The target is the DUF309 domain-containing protein from Megalodesulfovibrio gigas.

Target sequence: MLLQAVAAFNARAYWDCHYLLEPLWLADRNPTRDFFKGLIQVAGGLYHVDRNNRAGAVSLLHKGPAYLRPFAPQCQGLDVAACRIQAAAVLEFVQAVPPALPLPALPDTLRPRL

Starting antibody Fv, numbered sequentially along each chain: VH: QVQLVQSGAEVKKPGSSVKVSCKASGGPGNFNLISWVRQAPGQGLEWMGWIYHLLDETNYAQKFQGRVIITADESSNTAYMELNSLKSEDTAVYYCAKVRQLFDLSSVSKFRYVLPIWGQGTMVTVSS VL: DIVLTQTPLSLPVSLGDQASISCRSSQSLVDSNGNTYLHWYLQKPGQSPKLLIYKASNRASGVPDRFSGSGSGTDFTLKISRVEAEDLGVYFCSQTFLDGTATFGAGTKLELK

Structure prediction before any mutation:
């Protein structure tokens, strides 16, 4: 499940990524629930970027990395510190686009990888 | 199993608002995705919208856009549907339902689903 | 918008009869992978709707095998091989083919003669 979600994320299949992570989040009764929630929200934020949903993108690219913060630098084999940095770069890109304009395609060089 | 329990029946005057609650209980984890469907007396089912809590996303049927507000409170496992500027044709039973996504590993970017679990319904009567 | 047209609107039966309910969609409900997003619900008198069939032909958990769904594209059928008293109520077809949206047919009332 987690490895499949990582593969979906890296393939830019962000809806699939969040779907694969949701059962892990629902089943986890430990503090690591927030690790899965943070990953879901980073993927959801990128999904919103691709859907031209500025408000959703800004909200989740803010919240997701915040949920991941306690799990930096690494959790369950994932580089959480890099994930947070890459998500912050995307958020900055989105916020630089004037609100009246649609979001442009996210440059390949800004696409996060897990 | 997850159960959805809704707030009680309401009688409202035209022009007012109603806020119906839907509390999830009896299952593991938090509720995440709740849909709202209404049924006028003797009529069929009409989808109103949903909230996807984890994704901070709402989606409203065009008919209700601008009048409906769907929210959630994760701490209480409760979703809310508020319908404003009530008219007599808004007299209906209002249902919340838990969404189950229909996932296909080869299908990307489409949100498709079914509604396997429904609340008991809340009768809202709008009369002068 | 996708319109679902159910026929008949009322279906009087005797217990033990076979029943057949049709749902026609204004456009195809099949995606590029061959998946169909037409579902069936039953609402018994005084109760909330209950999922019966999803993706045209799949029975939901706990649904008896006397219920079967078939069809593809735009034309769908729900069949009940032998109607029991607990099967009486209103049957709705529903689609979730469009991203995140849903529509319902007008319903078919299955009732005793």

Every structure and binding change here is a computer prediction rather than a measurement.

## VH 30, 57 and 105

The first candidate carries VH N30L, E57R and L105D. VH Asn30 grazes target Leu26, VH Glu57 rests against target His48 and forms a salt bridge with Arg51, and VH Leu105 has no steady partner. How would this candidate fare against the starting design?

It is predicted to bind worse, and is dropped. No reliable pose emerges. An arginine facing target Arg51 could be repelled, but the blame cannot be assigned to one substitution.

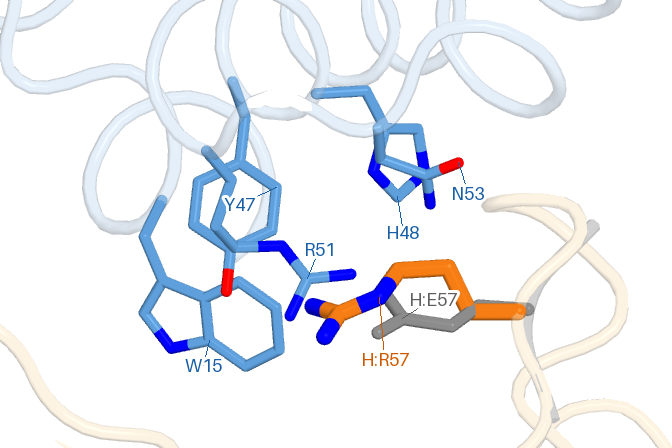
VH E57R, overlaid on the earlier pose near target His48 and Arg51, with the old side chain gray, the new one orange and target residues blue. Each close-up shows one of several predicted models, with close polar atoms joined by dashes; the text follows the consensus of the predictions, so the two can differ.

## VH 56

VH Asp56 hydrogen-bonds to target Ser59, lies against Leu60 and pairs with Lys63. Would D56H alone change binding?

Yes, the model predicts weaker binding, so the starting design stays. Giving up the salt bridge may be costly in this setting, but without a trustworthy pose the cause is uncertain.

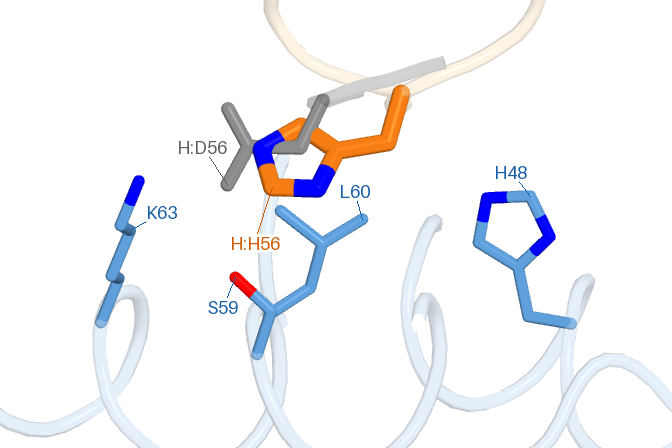
VH D56H beside target Ser59, Leu60 and Lys63.

## VH 30, 56 and 101

Now VH D56H comes with N30D and Q101R. VH Asn30 and Asp56 sit as before, while VH Gln101, in CDR-H3, hydrogen-bonds to target His18 and leans on Tyr19. Does the combination stick better?

Yes, predicted binding improves greatly, and this becomes the current lead. VH Asp30 meets target Trp25 and forms a salt bridge with Arg33. VH Arg101 keeps the bond to target His18 and pairs with Glu22, while VH His56 settles against target Gly56 and Leu60. Since D56H alone is predicted to fare worse, the gain probably depends on one or both new charges, each facing an opposite charge.

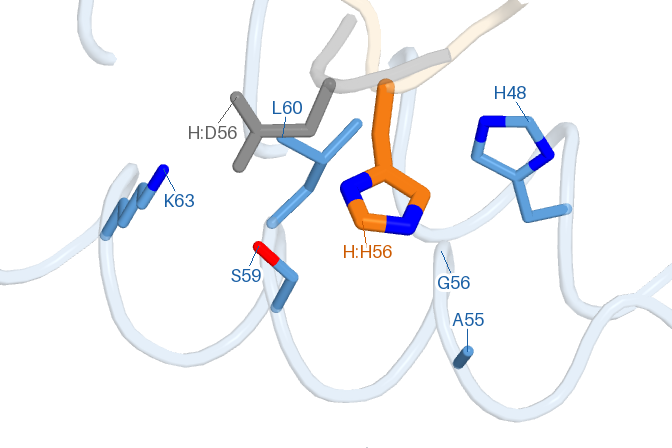
VH D56H near target Gly56, Ser59, Leu60 and Lys63.

## VH 30, 103 and 109

This candidate adds VH D30P, F103W and S109N. VH Asp30 engages target Trp25 and Arg33, VH Phe103 covers target Tyr19, Glu22, Pro23 and Leu26, and VH Ser109 brushes target Trp15 and Asp16. Is binding impaired?

Yes, it is predicted to be badly impaired, and the current lead stands. The model cannot place this candidate with confidence. Proline removes a charge and constrains CDR-H1, and tryptophan may be too bulky, but neither explanation is tested separately.

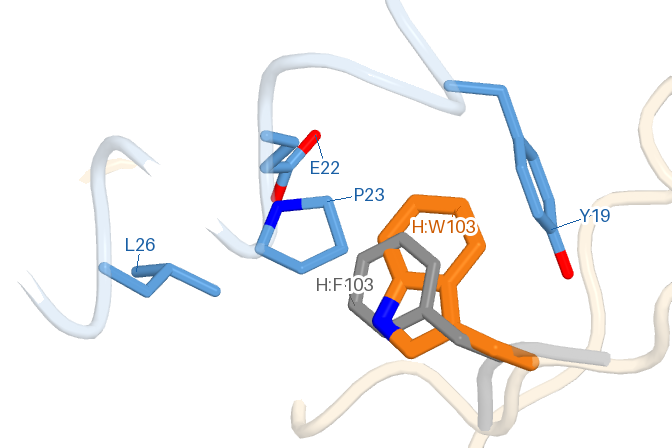
VH F103W, overlaid on the earlier pose near target Tyr19, Glu22, Pro23 and Leu26.

## VH 57

In the current lead, VH Glu57 of CDR-H2 contributes only its salt bridge to target Arg51. Is the E57M variant a stronger binder?

Yes, it is computed to be stronger, and it takes the lead. VH Met57 lies against target Trp15 and His48. A flexible, nonpolar side chain on these rings seems to be worth more than the salt bridge it replaces.

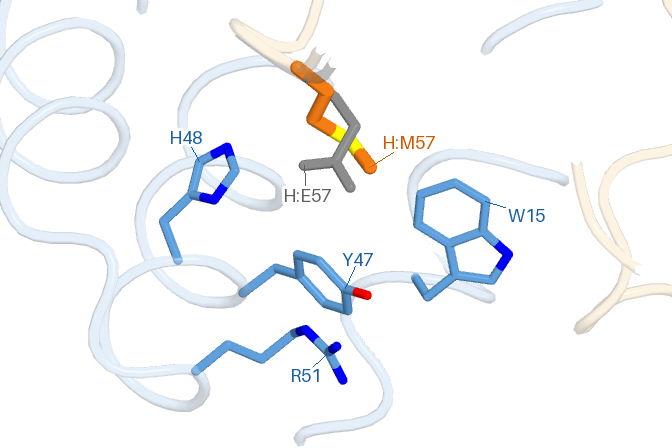
VH E57M among target Trp15, Tyr47, His48 and Arg51.

## VH 101

VH Arg101 hydrogen-bonds to target His18 and pairs with Glu22. Compared with the current lead, does an R101Y version have improved binding?

No, predicted binding declines sharply, so arginine stays. VH Tyr101 touches target Tyr19 and Glu22 but makes neither polar interaction. Ring packing apparently cannot replace a positive charge beside this glutamate.

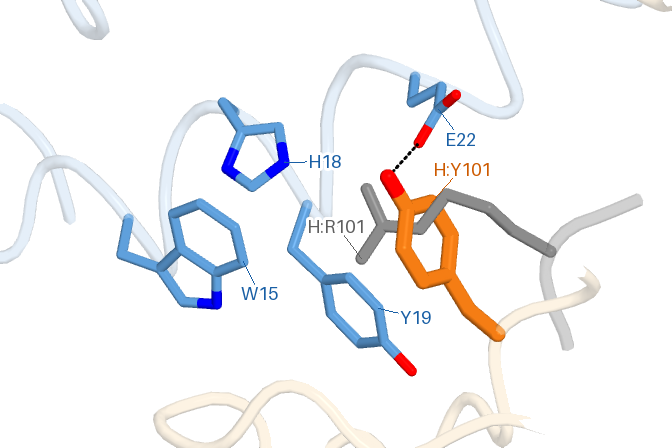
VH R101Y near target His18, Tyr19 and Glu22.

## VH 103

VH Phe103 spreads across target Tyr19, Glu22 and Pro23. Were the binder to carry F103V, how would it fare?

It is expected to do worse than the current lead, and is set aside. VH Val103 reaches only target Tyr19. The short, branched side chain probably leaves too much of this helix uncovered.

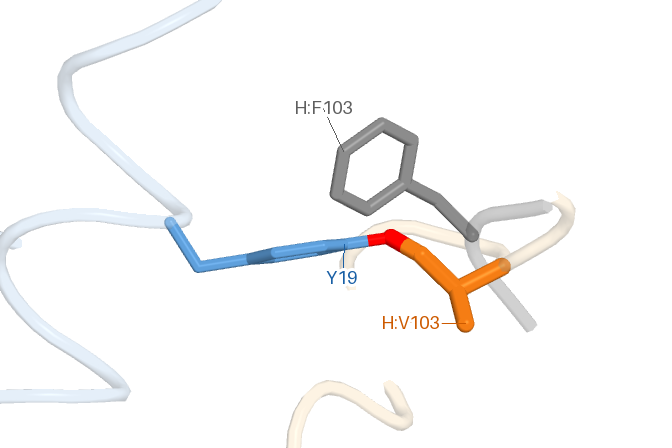
VH F103V beside target Tyr19, with the earlier binder overlaid on the new pose.

## VH 57 again

VH Met57 rests on target Trp15 and His48. Would M57K make the binder hold on any differently?

Yes, much more weakly in the model, so methionine stays. VH Lys57 still touches target Trp15 but loses His48. Lysine is similarly long and flexible, which suggests that its charge is the problem, among aromatic rings and near target Arg51.

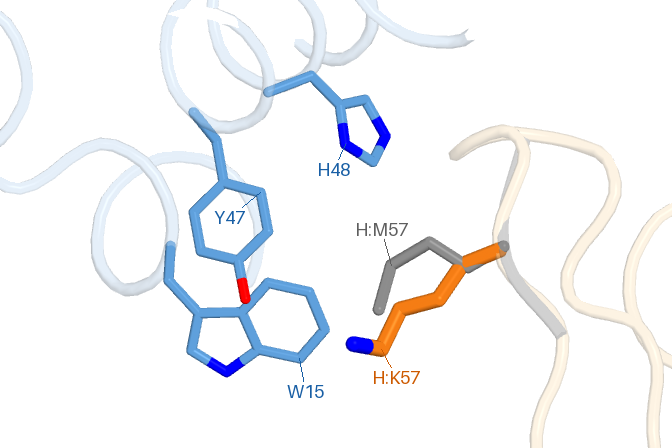
VH M57K near target Trp15, Tyr47 and His48.

## VH 103, 107 and 111

Next come VH F103H, S107M and F111I. VH Phe103 covers target Tyr19, Glu22 and Pro23, VH Ser107 skims target Tyr19, and VH Phe111 sits against target Trp15. Do these substitutions tighten the grip?

No, predicted binding stays roughly where it was, and the current lead is kept. VH His103 lies on target Tyr19 and Pro23 and hydrogen-bonds to Glu22, so another ring may do phenylalanine's job. VH Ile111 still meets target Trp15, and VH Met107 remains marginal.

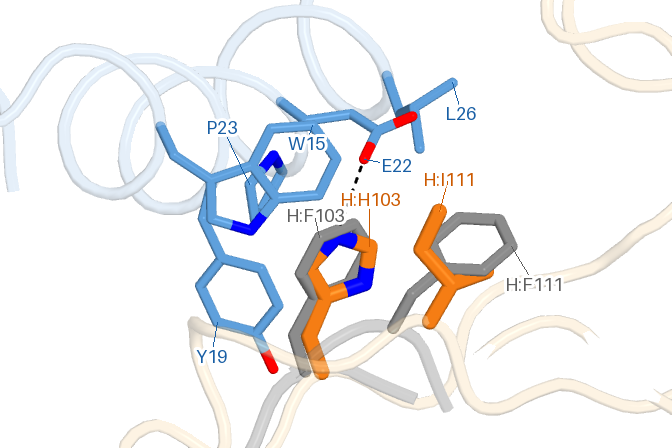
VH F103H and F111I with target Trp15, Tyr19, Glu22 and Pro23.

## VH 56, 108 and 109

Consider VH H56V, V108L and S109H. VH His56 touches target Gly56, Ser59 and Leu60. VH Val108 lies against target Asp16 and Tyr19, and VH Ser109 has a backbone hydrogen bond with target Trp15. Does binding suffer?

No, it is predicted to be preserved, and the lead is unchanged. VH Val56 keeps target Gly56 and Leu60. VH Leu108 extends to target Leu20 and takes over the backbone bond with Trp15, while VH His109 bonds to target Asp16. These positions seem tolerant, although gains and losses could be cancelling.

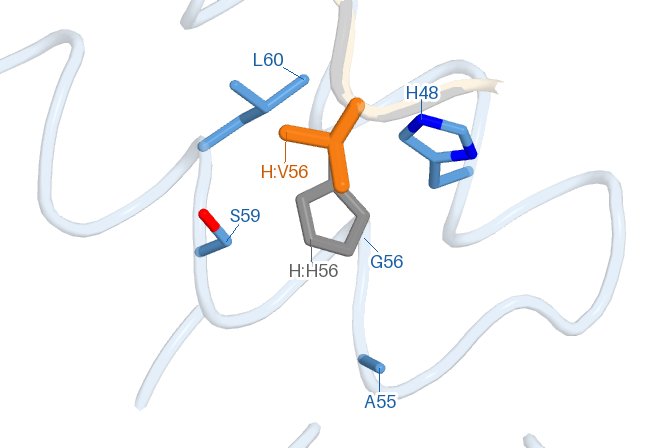
VH H56V near target Gly56, Ser59 and Leu60.

## VH 28, 56 and 57

This candidate combines VH P28T, H56D and M57K. VH Pro28 is just within reach of target Arg33, VH His56 covers target Gly56, Ser59 and Leu60, and VH Met57 meets target Trp15 and His48. Is it a stronger binder than the current lead?

No, it is computed to be far weaker, and is discarded. The antibody docks differently: VH Asp56 pairs with target Arg69 and Arg84, VH Thr28 grazes target Val58, and VH Lys57 has no steady partner. M57K was damaging alone and may explain much of the loss. New salt bridges need not mean a better interface.

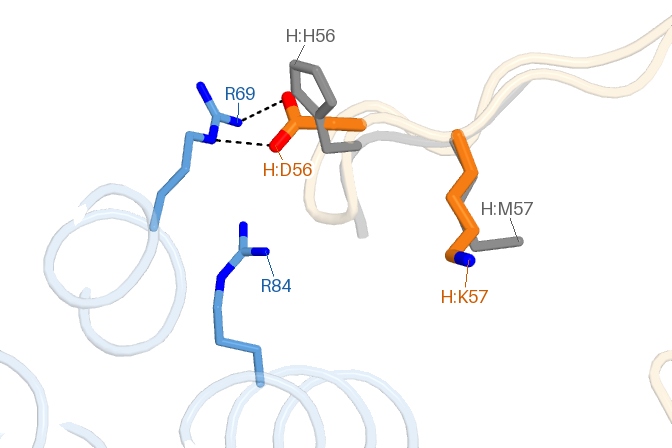
VH H56D and M57K with target Arg69 and Arg84, the earlier binder overlaid on the new pose.

## VH 102, 103 and 108

Here CDR-H3 receives VH L102M, F103I and V108F. VH Leu102 brushes target Tyr19, VH Phe103 spans target Tyr19, Glu22 and Pro23, and VH Val108 touches target Asp16 and Tyr19. Has binding improved over the current lead?

No, modelled binding has declined, so none is kept. VH Met102 gains a backbone bond with target Tyr19 and VH Phe108 reaches target Leu20, but VH Ile103 loses target Glu22. This fits a preference for a ring at VH 103, although the other substitutions may contribute.

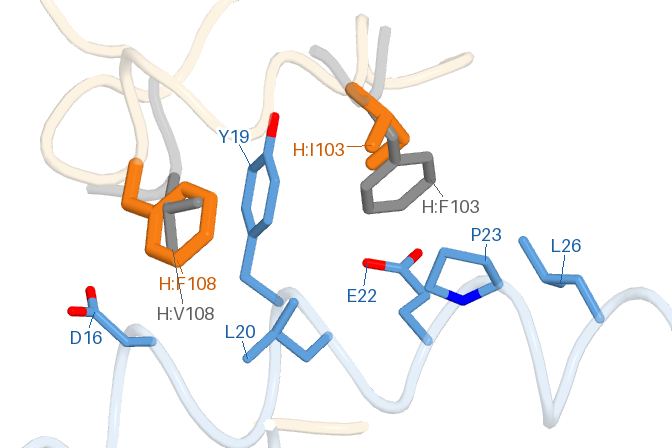
VH V108F and F103I along target Asp16, Tyr19, Leu20, Glu22 and Pro23.

## VH 54

VH Leu54, in CDR-H2, nestles among target Trp25, Lys37, Ile40 and Gln41, with a backbone hydrogen bond to Gln41. How would L54Q fare against the current lead?

Its predicted binding is weaker, and leucine stays. VH Gln54 keeps only target Trp25 and Ile40, and neighboring VH Leu55 and Met57 lose some packing too. A polar amide probably suits this largely hydrophobic site poorly.

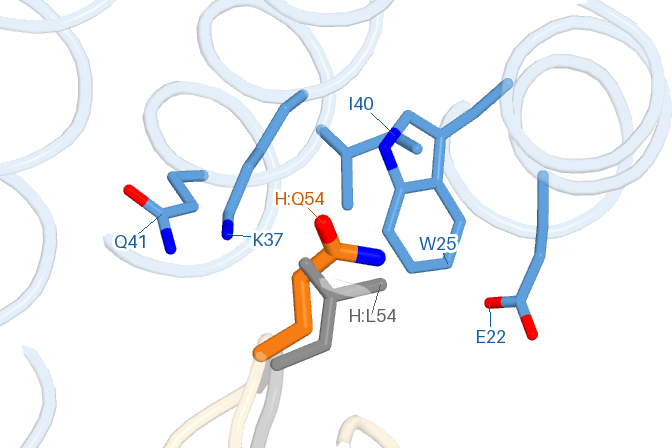
VH L54Q among target Trp25, Lys37, Ile40 and Gln41.

## VH 28, 53 and 107

The substitutions are VH P28T, H53Q and S107G. The old residues only graze the target, at its Arg33, Lys63 and Tyr19 respectively. Would the candidate bind any differently?

Yes, it is predicted to bind more strongly, and becomes the current lead. VH Thr28 remains marginal, and VH Gln53 and Gly107 have no steady partners, so their own contacts do not explain the gain. Nearby, VH Leu105 and Ser109 now lie on target Tyr19, and VH Ser109 bonds to target Asp16, while VH Val108 withdraws. Glycine may let CDR-H3 settle differently, but its effect is not isolated.

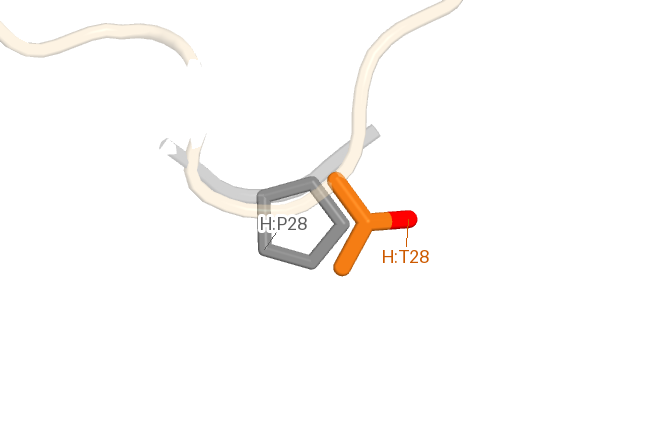
VH P28T, with no target residue close enough to draw.

## VH 55, 103 and 109

Take VH L55N, F103V and S109R. VH Leu55 lies against target Trp15 and His18, with a backbone bond to His48. VH Phe103 covers target Tyr19, Glu22 and Pro23, and VH Ser109 engages target Trp15, Asp16 and Tyr19. Do they make the binder stick better?

No, predicted binding is much worse, and the current lead stands. VH Asn55 hydrogen-bonds to target His18 and VH Arg109 pairs with target Asp16, but both leave Trp15. VH Val103 and His56 lose their hold on the target. The new polar bonds apparently cannot repay the lost packing, and F103V was already unfavorable alone.

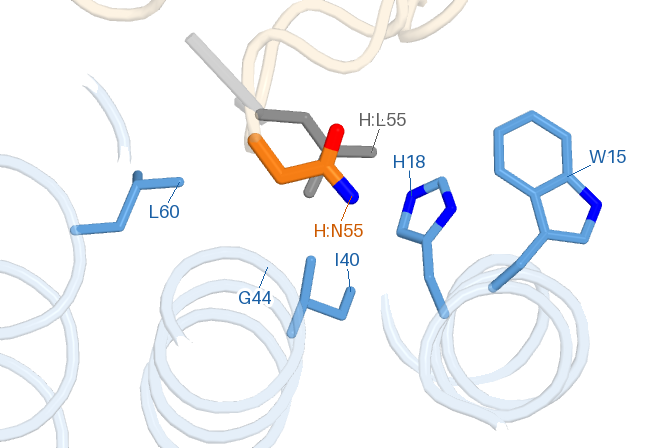
VH L55N near target Trp15, His18, Ile40 and Gly44.

## VL 98

VL Leu98, in CDR-L3, has no steady contact with the target. Is binding impaired by L98N?

No, it is expected to be preserved, and the current lead is kept. VL Asn98 also stays clear of the target, which probably explains the lack of effect.

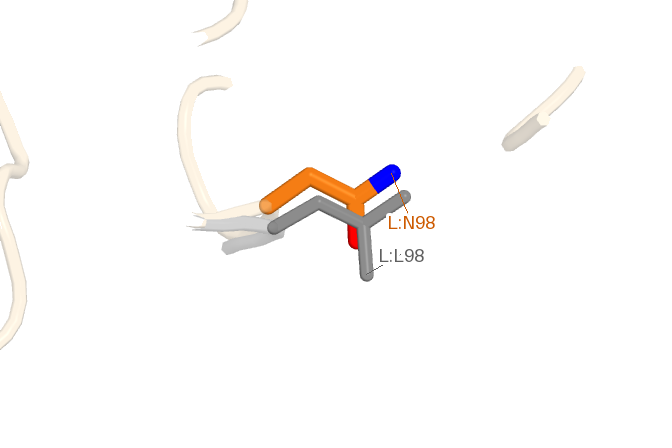
VL L98N, with no target residue close enough to draw.

## What the target favors

The best design carries VH P28T, N30D, H53Q, D56H, E57M, Q101R and S107G. It is predicted to bind far better than the start, with a confidently modelled interface formed by VH.

Final sequence: VH: QVQLVQSGAEVKKPGSSVKVSCKASGGTGDFNLISWVRQAPGQGLEWMGWIYQLLHMTNYAQKFQGRVIITADESSNTAYMELNSLKSEDTAVYYCAKVRRLFDLSGVSKFRYVLPIWGQGTMVTVSS VL: DIVLTQTPLSLPVSLGDQASISCRSSQSLVDSNGNTYLHWYLQKPGQSPKLLIYKASNRASGVPDRFSGSGSGTDFTLKISRVEAEDLGVYFCSQTFLDGTATFGAGTKLELK

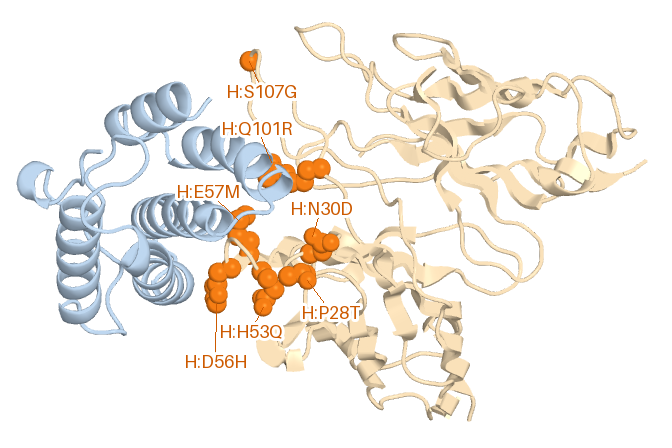
The final complex, with the target pale blue, the binder pale orange and side chains that differ from the start as orange spheres.

The predictions favor nonpolar side chains in CDR-H2: VH Leu54 against target Trp25 and Ile40, VH Met57 on target Trp15 and His48, and probably VH Leu55 on target Trp15 and His18. In CDR-H3 they favor arginine at VH 101 for target His18 and Glu22, and a modest ring at VH 103 over target Tyr19, Glu22 and Pro23.

Around this core, VH Leu105 and Ser109 help cover target Tyr19, and framework VH Glu74 pairs with target Lys37. VH 56 accommodates histidine or valine, given suitable accompanying substitutions. VH Asp30 arrives with the large gain, but its salt bridge is not among the final contacts, so its role is less certain.

The predictions argue against a positive charge at VH 57, glutamine at VH 54, tyrosine at VH 101 and branched aliphatic residues at VH 103. They also caution against discarding a substitution on a single result, since VH D56H is predicted to fare worse alone yet belongs to the best design.